# Nanobody design review: the α/β domain of Xenopus cryptochrome DASH

The starting design is a 119-residue nanobody that lays its CDR3 loop along a strand of the target, the photolyase/cryptochrome α/β domain of Xenopus laevis cryptochrome DASH. Nothing is measured in a lab: structures are computed, and each effect is judged from the predicted interface.

Target sequence: RVIICLLRNDLRLHDNEVLHWAHRNADQIVPLYCFDPRHYVGTHYFNFPKTGPHRLKFLLESVRDLRITLKKKGSNLLLRRGKPEEVIEDLVKQLGNVSAVTLHEEATKEETDVESAVKQACTRLGIKYQTFWGSTL

Starting design: EVQLVESGGGVVQPGGSLRLSCAASGSISSIYNMYWYRQAAGIERELIATIGSDGSAEYVDSVKGRFTISRDNSENTMYLQMNSLRAEDTGLYYCAALIFTRRILGDYWGQGTLVTVSS

Co-folded model of the target and the binder:
């Protein structure tokens, strides 16, 4: 059985309920981070300097550091570019034995929209949607 | 530990052919998608071909019709047959794969094999 762990703003690996629950309830796990391209499209109509590349660079460095930390703990981090719900659907179809997607709930409108889209994808795919309430930075 | 090793690169004249191989070894539970990327000097690494565990293949337009990706799941090996090579195909070719190592899924990369197309 495979469980996908969608990591978003989960900067804490200590006491991470998503990872802990996945390890207890699956034979194999997929720690996943999605770079959503909607957040990195700069505007070009006004020909002003966009600092998106600098923000993207800092994000990439942070995600790289998280992956390094996960690897030191005997885990890994799968990186994908795309909308989380679409990336997850593709992975479920590739792997064929995904039983659940798990993630921390977040309070912002943008993250609640992602949660709704992921939940809808899980319903279509017939897989469990498991969340934990937690503070993220 | 998983290791991907590319081979088959070299120098070839325009119009020529090369066959690249990528062999995966180590603590592998299963291999899903496998990929070929290439990187020319001064350019971003470009995905050029993908092959699923079922053998389904996809290509970018610039290589479609000239390159053929294939895999032998019993040997954990992927191939790229490159025909009608052009100068713009020169670059470092990397394989990558989506692999479960024990319990954890991740991406793995080779170190690359150099292809030079010159007269």
């Amino acid at each position: 059985r495979v469980i996908i762990c969608l990591l978003r703003n989960d900067l804490r690996l200590h006491d991470n309920e998503v990872l802990h629950w996945a390890h207890r309830n699956a034979d194999q796990i997929v720690p996943l981070y999605c770079f959503d391209p909607r957040h990195y499209v700069g505007t070009h109509y006004f020909n002003f300097p966009k600092t998106g590349p600098h923000r993207l660079k800092f994000l990439l460095e942070s995600v790289r550091d998280l992956r390094i930390t996960l690897k030191k703990k005997g885990s890994n981090l799968l990186l994908r570019r795309g909308k989380p719900e679409e990336v997850i659907e593709d992975l479920v179809k590739q792997l064929g034995n995904v039983s659940a997607v798990t993630l921390h709930e977040e309070a912002t409108k943008e993250e609640t929209d992602v949660e709704s889209a992921v939940k809808q994808a899980c319903t279509r795919l017939g897989i469990k949607y498991q969340t934990f309430w937690g503070s993220t930075l | 530990e998983v290791q991907l090793v590319e081979s088959g690169g070299g120098v070839v004249q325009p119009g020529g052919s090369l066959r690249l191989s990528c062999a995966a070894s180590g603590s592998i539970s299963s291999i899903y998608n496998m990929y070929w990327y290439r990187q020319a000097a001064g350019i971003e690494r470009e995905l050029i071909a993908t092959i699923g565990s079922d053998g389904s293949a996809e290509y970018v337009d610039s290589v479609k019709g000239r390159f053929t990706i294939s895999r032998d799941n019993s040997e954990n090996t992927m191939y790229l047959q490159m025909n009608s090579l052009r100068a713009e195909d020169t670059g470092l070719y990397y394989c990558a794969a989506l692999i479960f190592t024990r319990r954890i899924l991740g991406d793995y990369w080779g170190q690359g094999t150099l292809v030079t197309v010159s007269s």

Numbering is sequential along each chain. Binder residues R103 and L105 pair their backbones with target I29, and R103 also hydrogen-bonds to target H23, A26 and D27. Hydrophobic side chains surround this pairing: F100 covers target V2, Q28 and V30, I104 sits among target I29, P31, S75 and N76, and L105 meets target V30 and L95.

Further out, binder Y32 and N33 in CDR1 rest against the target helix carrying Q94 and L95. Binder L98 leans on target L78, and binder D107 forms a salt bridge with target R80. Each round mutates the best design so far, called the reference.

## Round 1: position 53

Mutating S to D at position 53 is expected to reduce affinity. Neither residue holds a lasting target contact from this CDR2 site, but binder Y32 and N33 loosen their hold on target Q94, and F100 leaves target V30. The cost appears indirect, and serine stays.

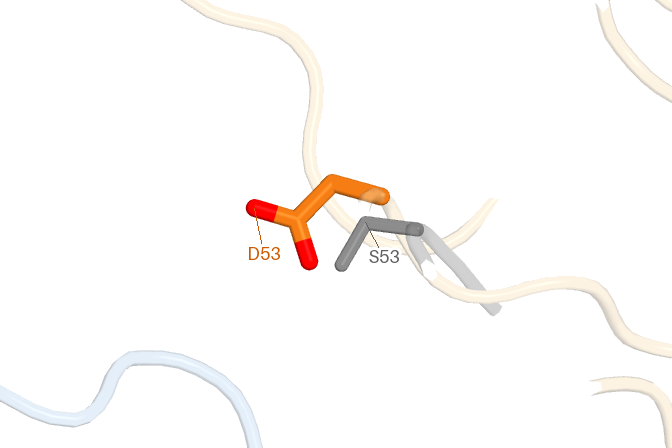
S to D at position 53, old side chain gray and new orange; target residues, blue in close-ups, are too distant to appear here. Each close-up shows one of several predicted models, with close polar atoms joined by dashes; the text counts only contacts that most of the models share.

## Round 2: position 103

With R to S at position 103, predicted affinity decreases slightly. Serine keeps the backbone pairing with target I29 and touches target Q28, but loses the hydrogen bonds to target H23, A26 and D27. The surviving pairing may limit the damage. Arginine is retained.

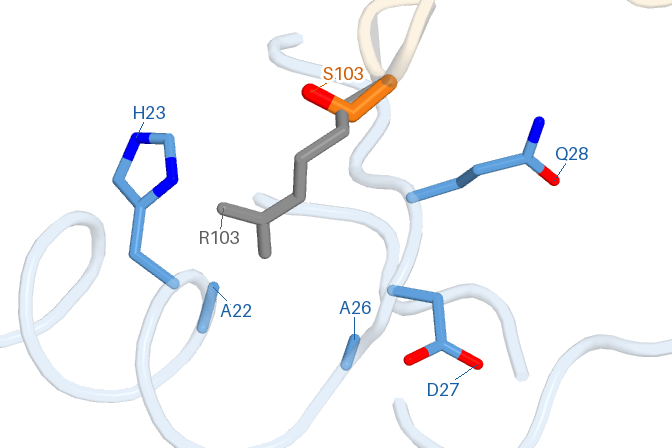
R to S at position 103, with target A22, H23, A26, D27 and Q28.

## Round 3: positions 32 and 102

Together, Y to I at position 32 and R to S at position 102 come out ahead in the prediction. Isoleucine keeps tyrosine's contacts with target Q94 and L95, while serine gives up a backbone hydrogen bond to target Q28. Binder F100 trades target V30 for L95. A more compact residue may fit the helix better, though neither mutation is tested alone. Both enter the reference.

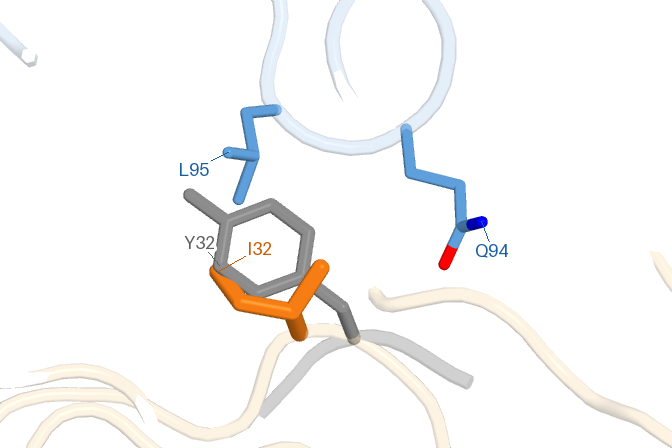
Y to I at position 32, beside target Q94 and L95.

## Round 4: position 29

Computed binding goes up with S to D at position 29. Serine has no lasting contact from this CDR1 site, and aspartate only grazes target Q28. Binder F100 regains target V30, while R103 loses a hydrogen bond to target H23. The benefit may come from better seating of the loops, and the aspartate is carried forward.

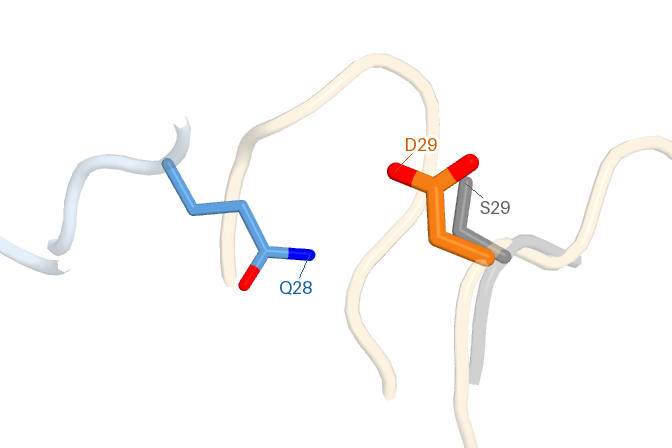
S to D at position 29, near target Q28.

## Round 5: positions 103 and 107

For R to F at position 103 with D to M at position 107, the predicted effect is strongly negative. Phenylalanine preserves the backbone pairing but cannot replace arginine's hydrogen bonds to target H23, A26 and D27. Uncharged methionine forfeits the salt bridge to target R80. Losing polar anchors on both sides plausibly explains the drop, and neither mutation is kept.

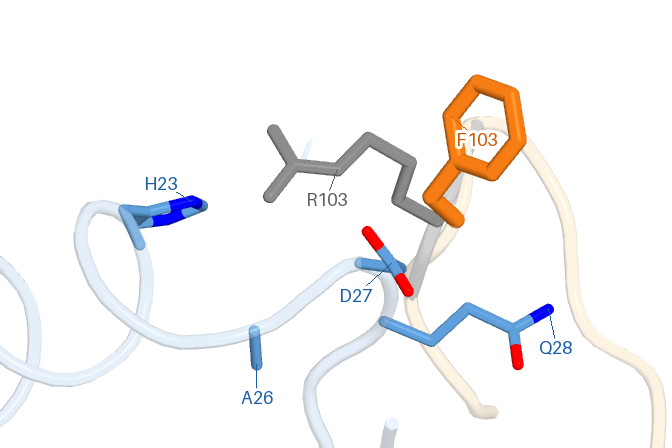
R to F at position 103, with target H23, A26, D27 and Q28.

## Round 6: position 53

Changing S to R at position 53 leaves predicted affinity about level. Arginine reaches where serine does not, hydrogen-bonding to the backbone of target Q94 and L95. However, binder R103 loses its bonds to the backbone of target H23, A26 and D27. Gain and loss may cancel, and the reference stands.

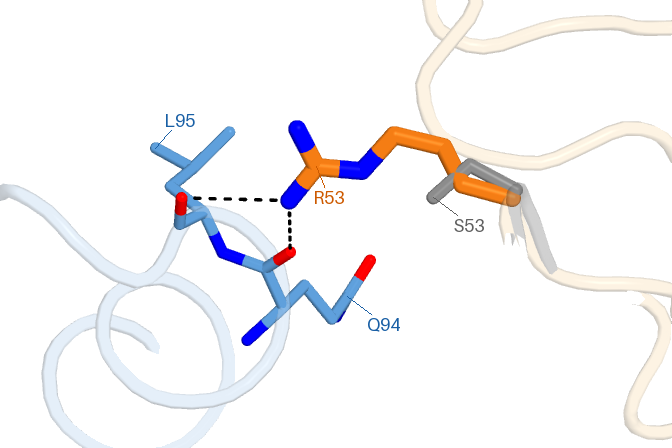
S to R at position 53, with target Q94 and L95.

## Round 7: position 104

Predicted affinity decreases sharply with I to N at position 104. Isoleucine fills the space between target I29, P31, S75 and N76, whereas the asparagine variant cannot be placed reliably on the target. A polar amide probably suits this partly hydrophobic spot poorly. The mutation is dropped.

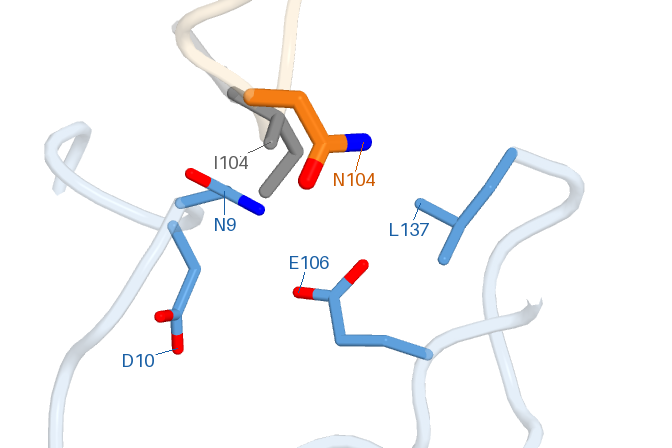
I to N at position 104, the old binder overlaid on the new pose, with target N9, D10, E106 and L137.

## Round 8: position 107

The mutation D to E at position 107 makes little difference to computed binding. The longer acid still forms the salt bridge with target R80, suggesting that charge matters more than exact reach. Elsewhere, binder Y35 gains a hydrogen bond to target Q94, while L98 and L105 lose some packing. Aspartate remains.

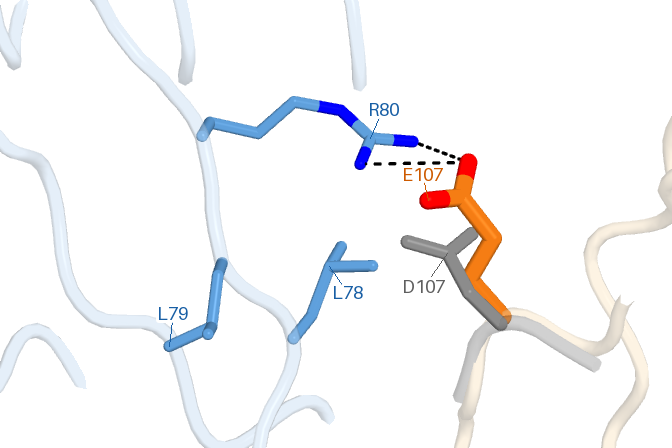
D to E at position 107, with target L78, L79 and R80.

## Round 9: positions 104 and 106

Combining I to N at position 104 with G to K at position 106 puts the design far behind in the prediction. No trustworthy pose emerges to compare with isoleucine's packing or glycine's light contact with target N76 and L78. Asparagine alone does similar harm, so lysine offers no evident rescue. Both are discarded.

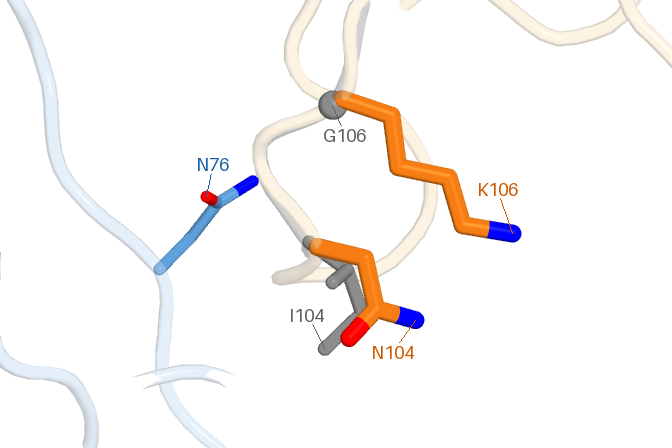
I to N at position 104 and G to K at position 106, the old binder overlaid on the new pose, with target N76.

## Round 10: positions 32 and 106

Pairing I to G at position 32 with G to L at position 106 is expected to reduce affinity greatly. Glycine gives up isoleucine's packing against target Q94 and L95. Leucine settles on target N76, but binder Y108 loses its hydrogen bond there and L98 leaves target L78. Both lost helix contact and crowding in CDR3 could contribute. The reference is unchanged.

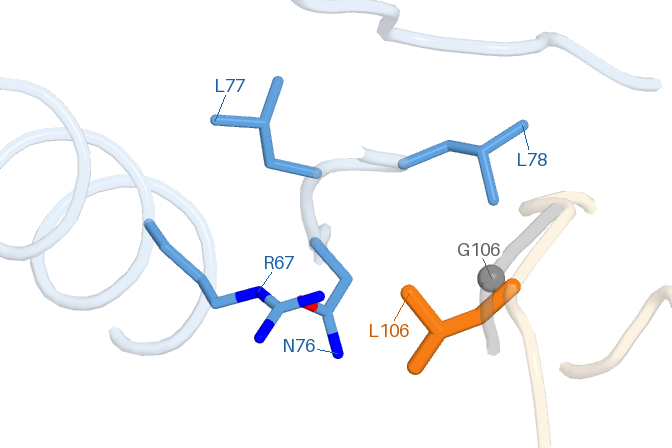
G to L at position 106, with target R67, N76, L77 and L78.

## Round 11: positions 53 and 101

With S to R at position 53 and T to V at position 101, predicted affinity increases slightly. Arginine again bonds to the backbone of target Q94 and L95, and this time binder R103 keeps its hydrogen bonds. Neither residue at 101 makes a lasting target contact, yet valine is the only difference from round 6, so it may help by shaping CDR3. Both mutations join the reference.

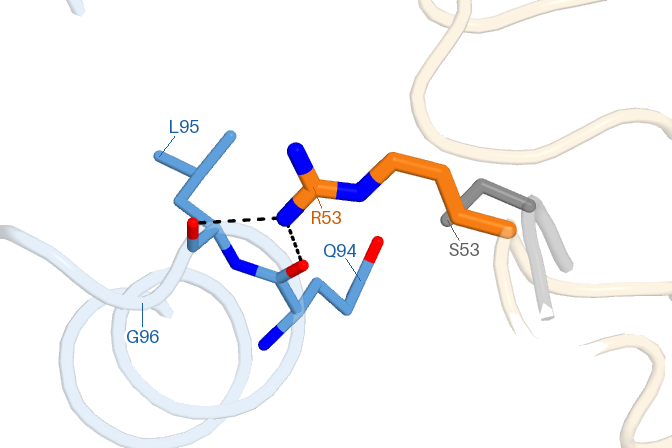
S to R at position 53, with target Q94, L95 and G96.

## Round 12: position 104

On the new reference, I to N at position 104 has a slightly negative predicted effect. Asparagine stays against target I29 and S75 and hydrogen-bonds to the latter, but loses target P31 and N76. The penalty is much milder than in round 7, perhaps because binder R53 and V101 help hold the pose. Isoleucine stays.

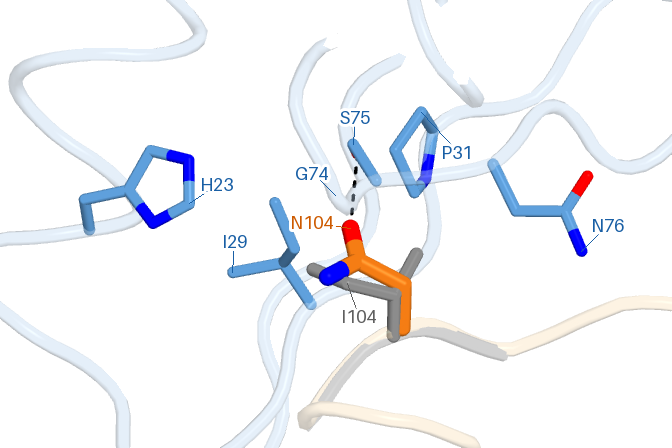
I to N at position 104, with target H23, I29, P31, G74, S75 and N76.

## Round 13: positions 32 and 54

Computed binding goes down with I to G at position 32 and D to G at position 54. Position 32 loses contact with target Q94 and L95, while position 54 has no persistent contact before or after. The missing packing is a plausible cause, although a more flexible CDR2 could also matter. Neither glycine is adopted.

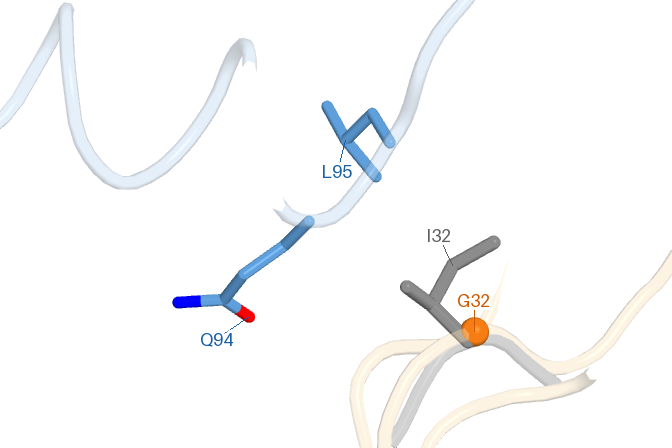
I to G at position 32, with target Q94 and L95.

## Round 14: positions 29 and 30

The variant with D to F at position 29 and S to H at position 30 comes out behind in the prediction. Phenylalanine lies against target Q28 more fully than aspartate, and histidine, like serine, only brushes it. Meanwhile binder I32 loses target Q94, and F100 loses target V30. Extra bulk in CDR1 may disturb more useful packing, and the pair is set aside.

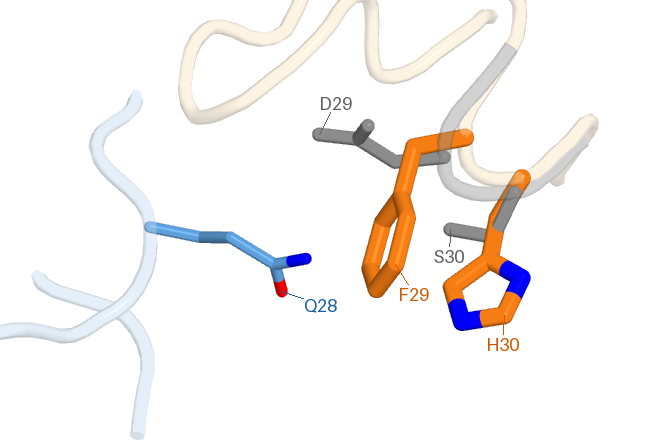
D to F at position 29 and S to H at position 30, near target Q28.

## Round 15: position 32

The predicted effect of I to L at position 32 is negative. Leucine keeps target L95 but loses target Q94, and binder L105 also slips off target L95. Because the two side chains are isomers, this suggests that shape matters beyond hydrophobicity. The reference keeps isoleucine.

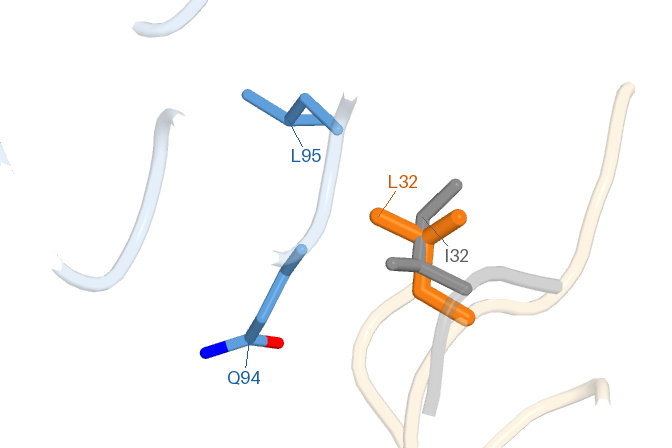
I to L at position 32, beside target Q94 and L95.

## Round 16: positions 100 and 106

With F to L at position 100 and G to Y at position 106, computed binding goes down steeply. Leucine retains target Q28 but loses target V2, V30 and L95. Tyrosine adds contacts with target R67, N76 and L77, including a hydrogen bond to R67, while binder I104 loses target P31. These peripheral gains apparently cannot offset weaker central packing, though the mutations' effects cannot be separated. Neither is kept.

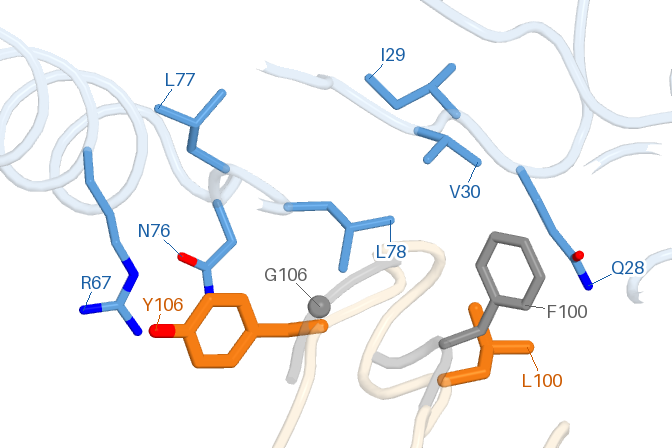
F to L at position 100 and G to Y at position 106, with target Q28, V30, R67, N76 and L77.

## Round 17: positions 53 and 107

Predicted affinity holds roughly steady with R to F at position 53 and D to E at position 107. Phenylalanine loses the bonds to target Q94 and L95, while glutamate preserves the salt bridge with target R80. Binder Y35 again gains a hydrogen bond to target Q94, which may compensate. The reference stands.

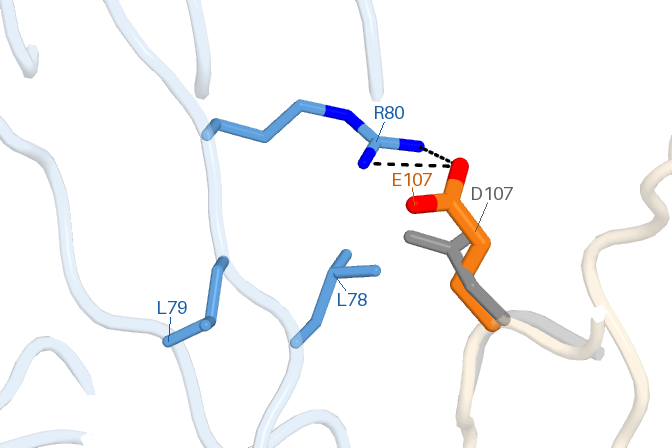
D to E at position 107, beside target L78, L79 and R80.

## Round 18: positions 32 and 104

Making I to L at position 32 alongside I to G at position 104 is expected to reduce affinity severely. Leucine reaches both target Q94 and L95 this time. Glycine loses target I29 and P31 and merely skims target G74, S75 and N76, while binder F100 leaves target V2 and V30. The vacated space probably contributes, but leucine alone also carries a cost. Both are dropped.

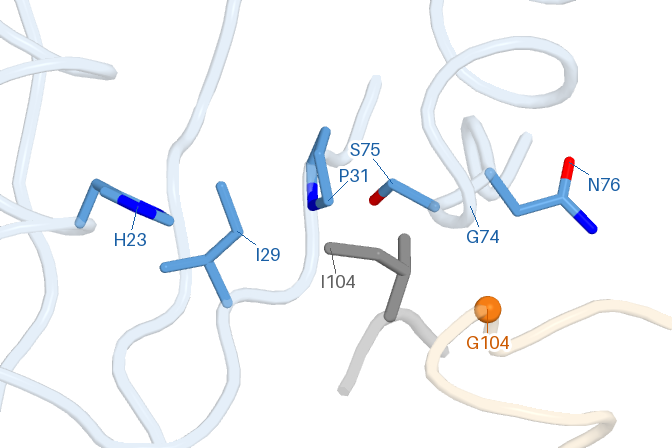
I to G at position 104, with target H23, I29, P31, G74, S75 and N76.

## The final design and what the target wants

The best design is the reference from round 11, which comes out far ahead of the start in the prediction and has a confidently modelled interface. Its new residues are D29, I32, R53, V101 and S102.

Final design: EVQLVESGGGVVQPGGSLRLSCAASGSIDSIINMYWYRQAAGIERELIATIGRDGSAEYVDSVKGRFTISRDNSENTMYLQMNSLRAEDTGLYYCAALIFVSRILGDYWGQGTLVTVSS

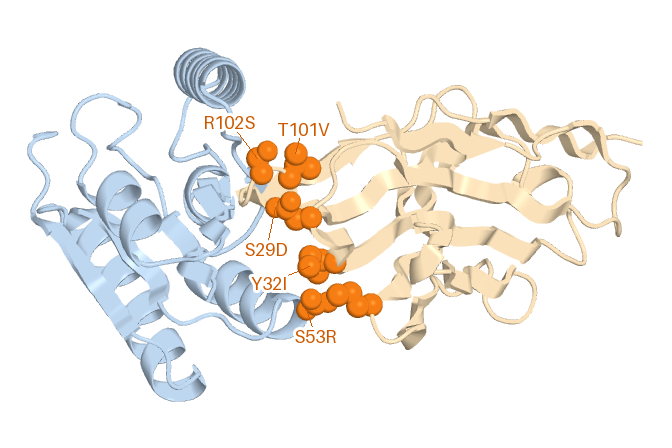
The final complex, target pale blue and binder pale orange, with side chains that differ from the start as orange spheres.

The predictions favor a CDR3 that pairs its backbone with target I29 through positions 103 and 105, supported by hydrophobic packing from binder F100, I104 and L105. Around this core they favor arginine at 103 to reach the target backbone, either acid at 107 for target R80, and isoleucine at 32 against target Q94 and L95. Aspartate at binder position 29 helps despite little direct contact. Arginine at 53 with valine at 101 adds a little, although the arginine appears replaceable.

They argue against shrinking position 104 or making it polar, against leucine at 32, and against aspartate at 53. Glycine at 32, leucine at 100, methionine at 107, bulk at 29 and 30, and replacements for G106 also fare poorly, but only paired mutations support those cautions. Across these rounds, new contacts at the rim bring no predicted gain when central packing is lost with them.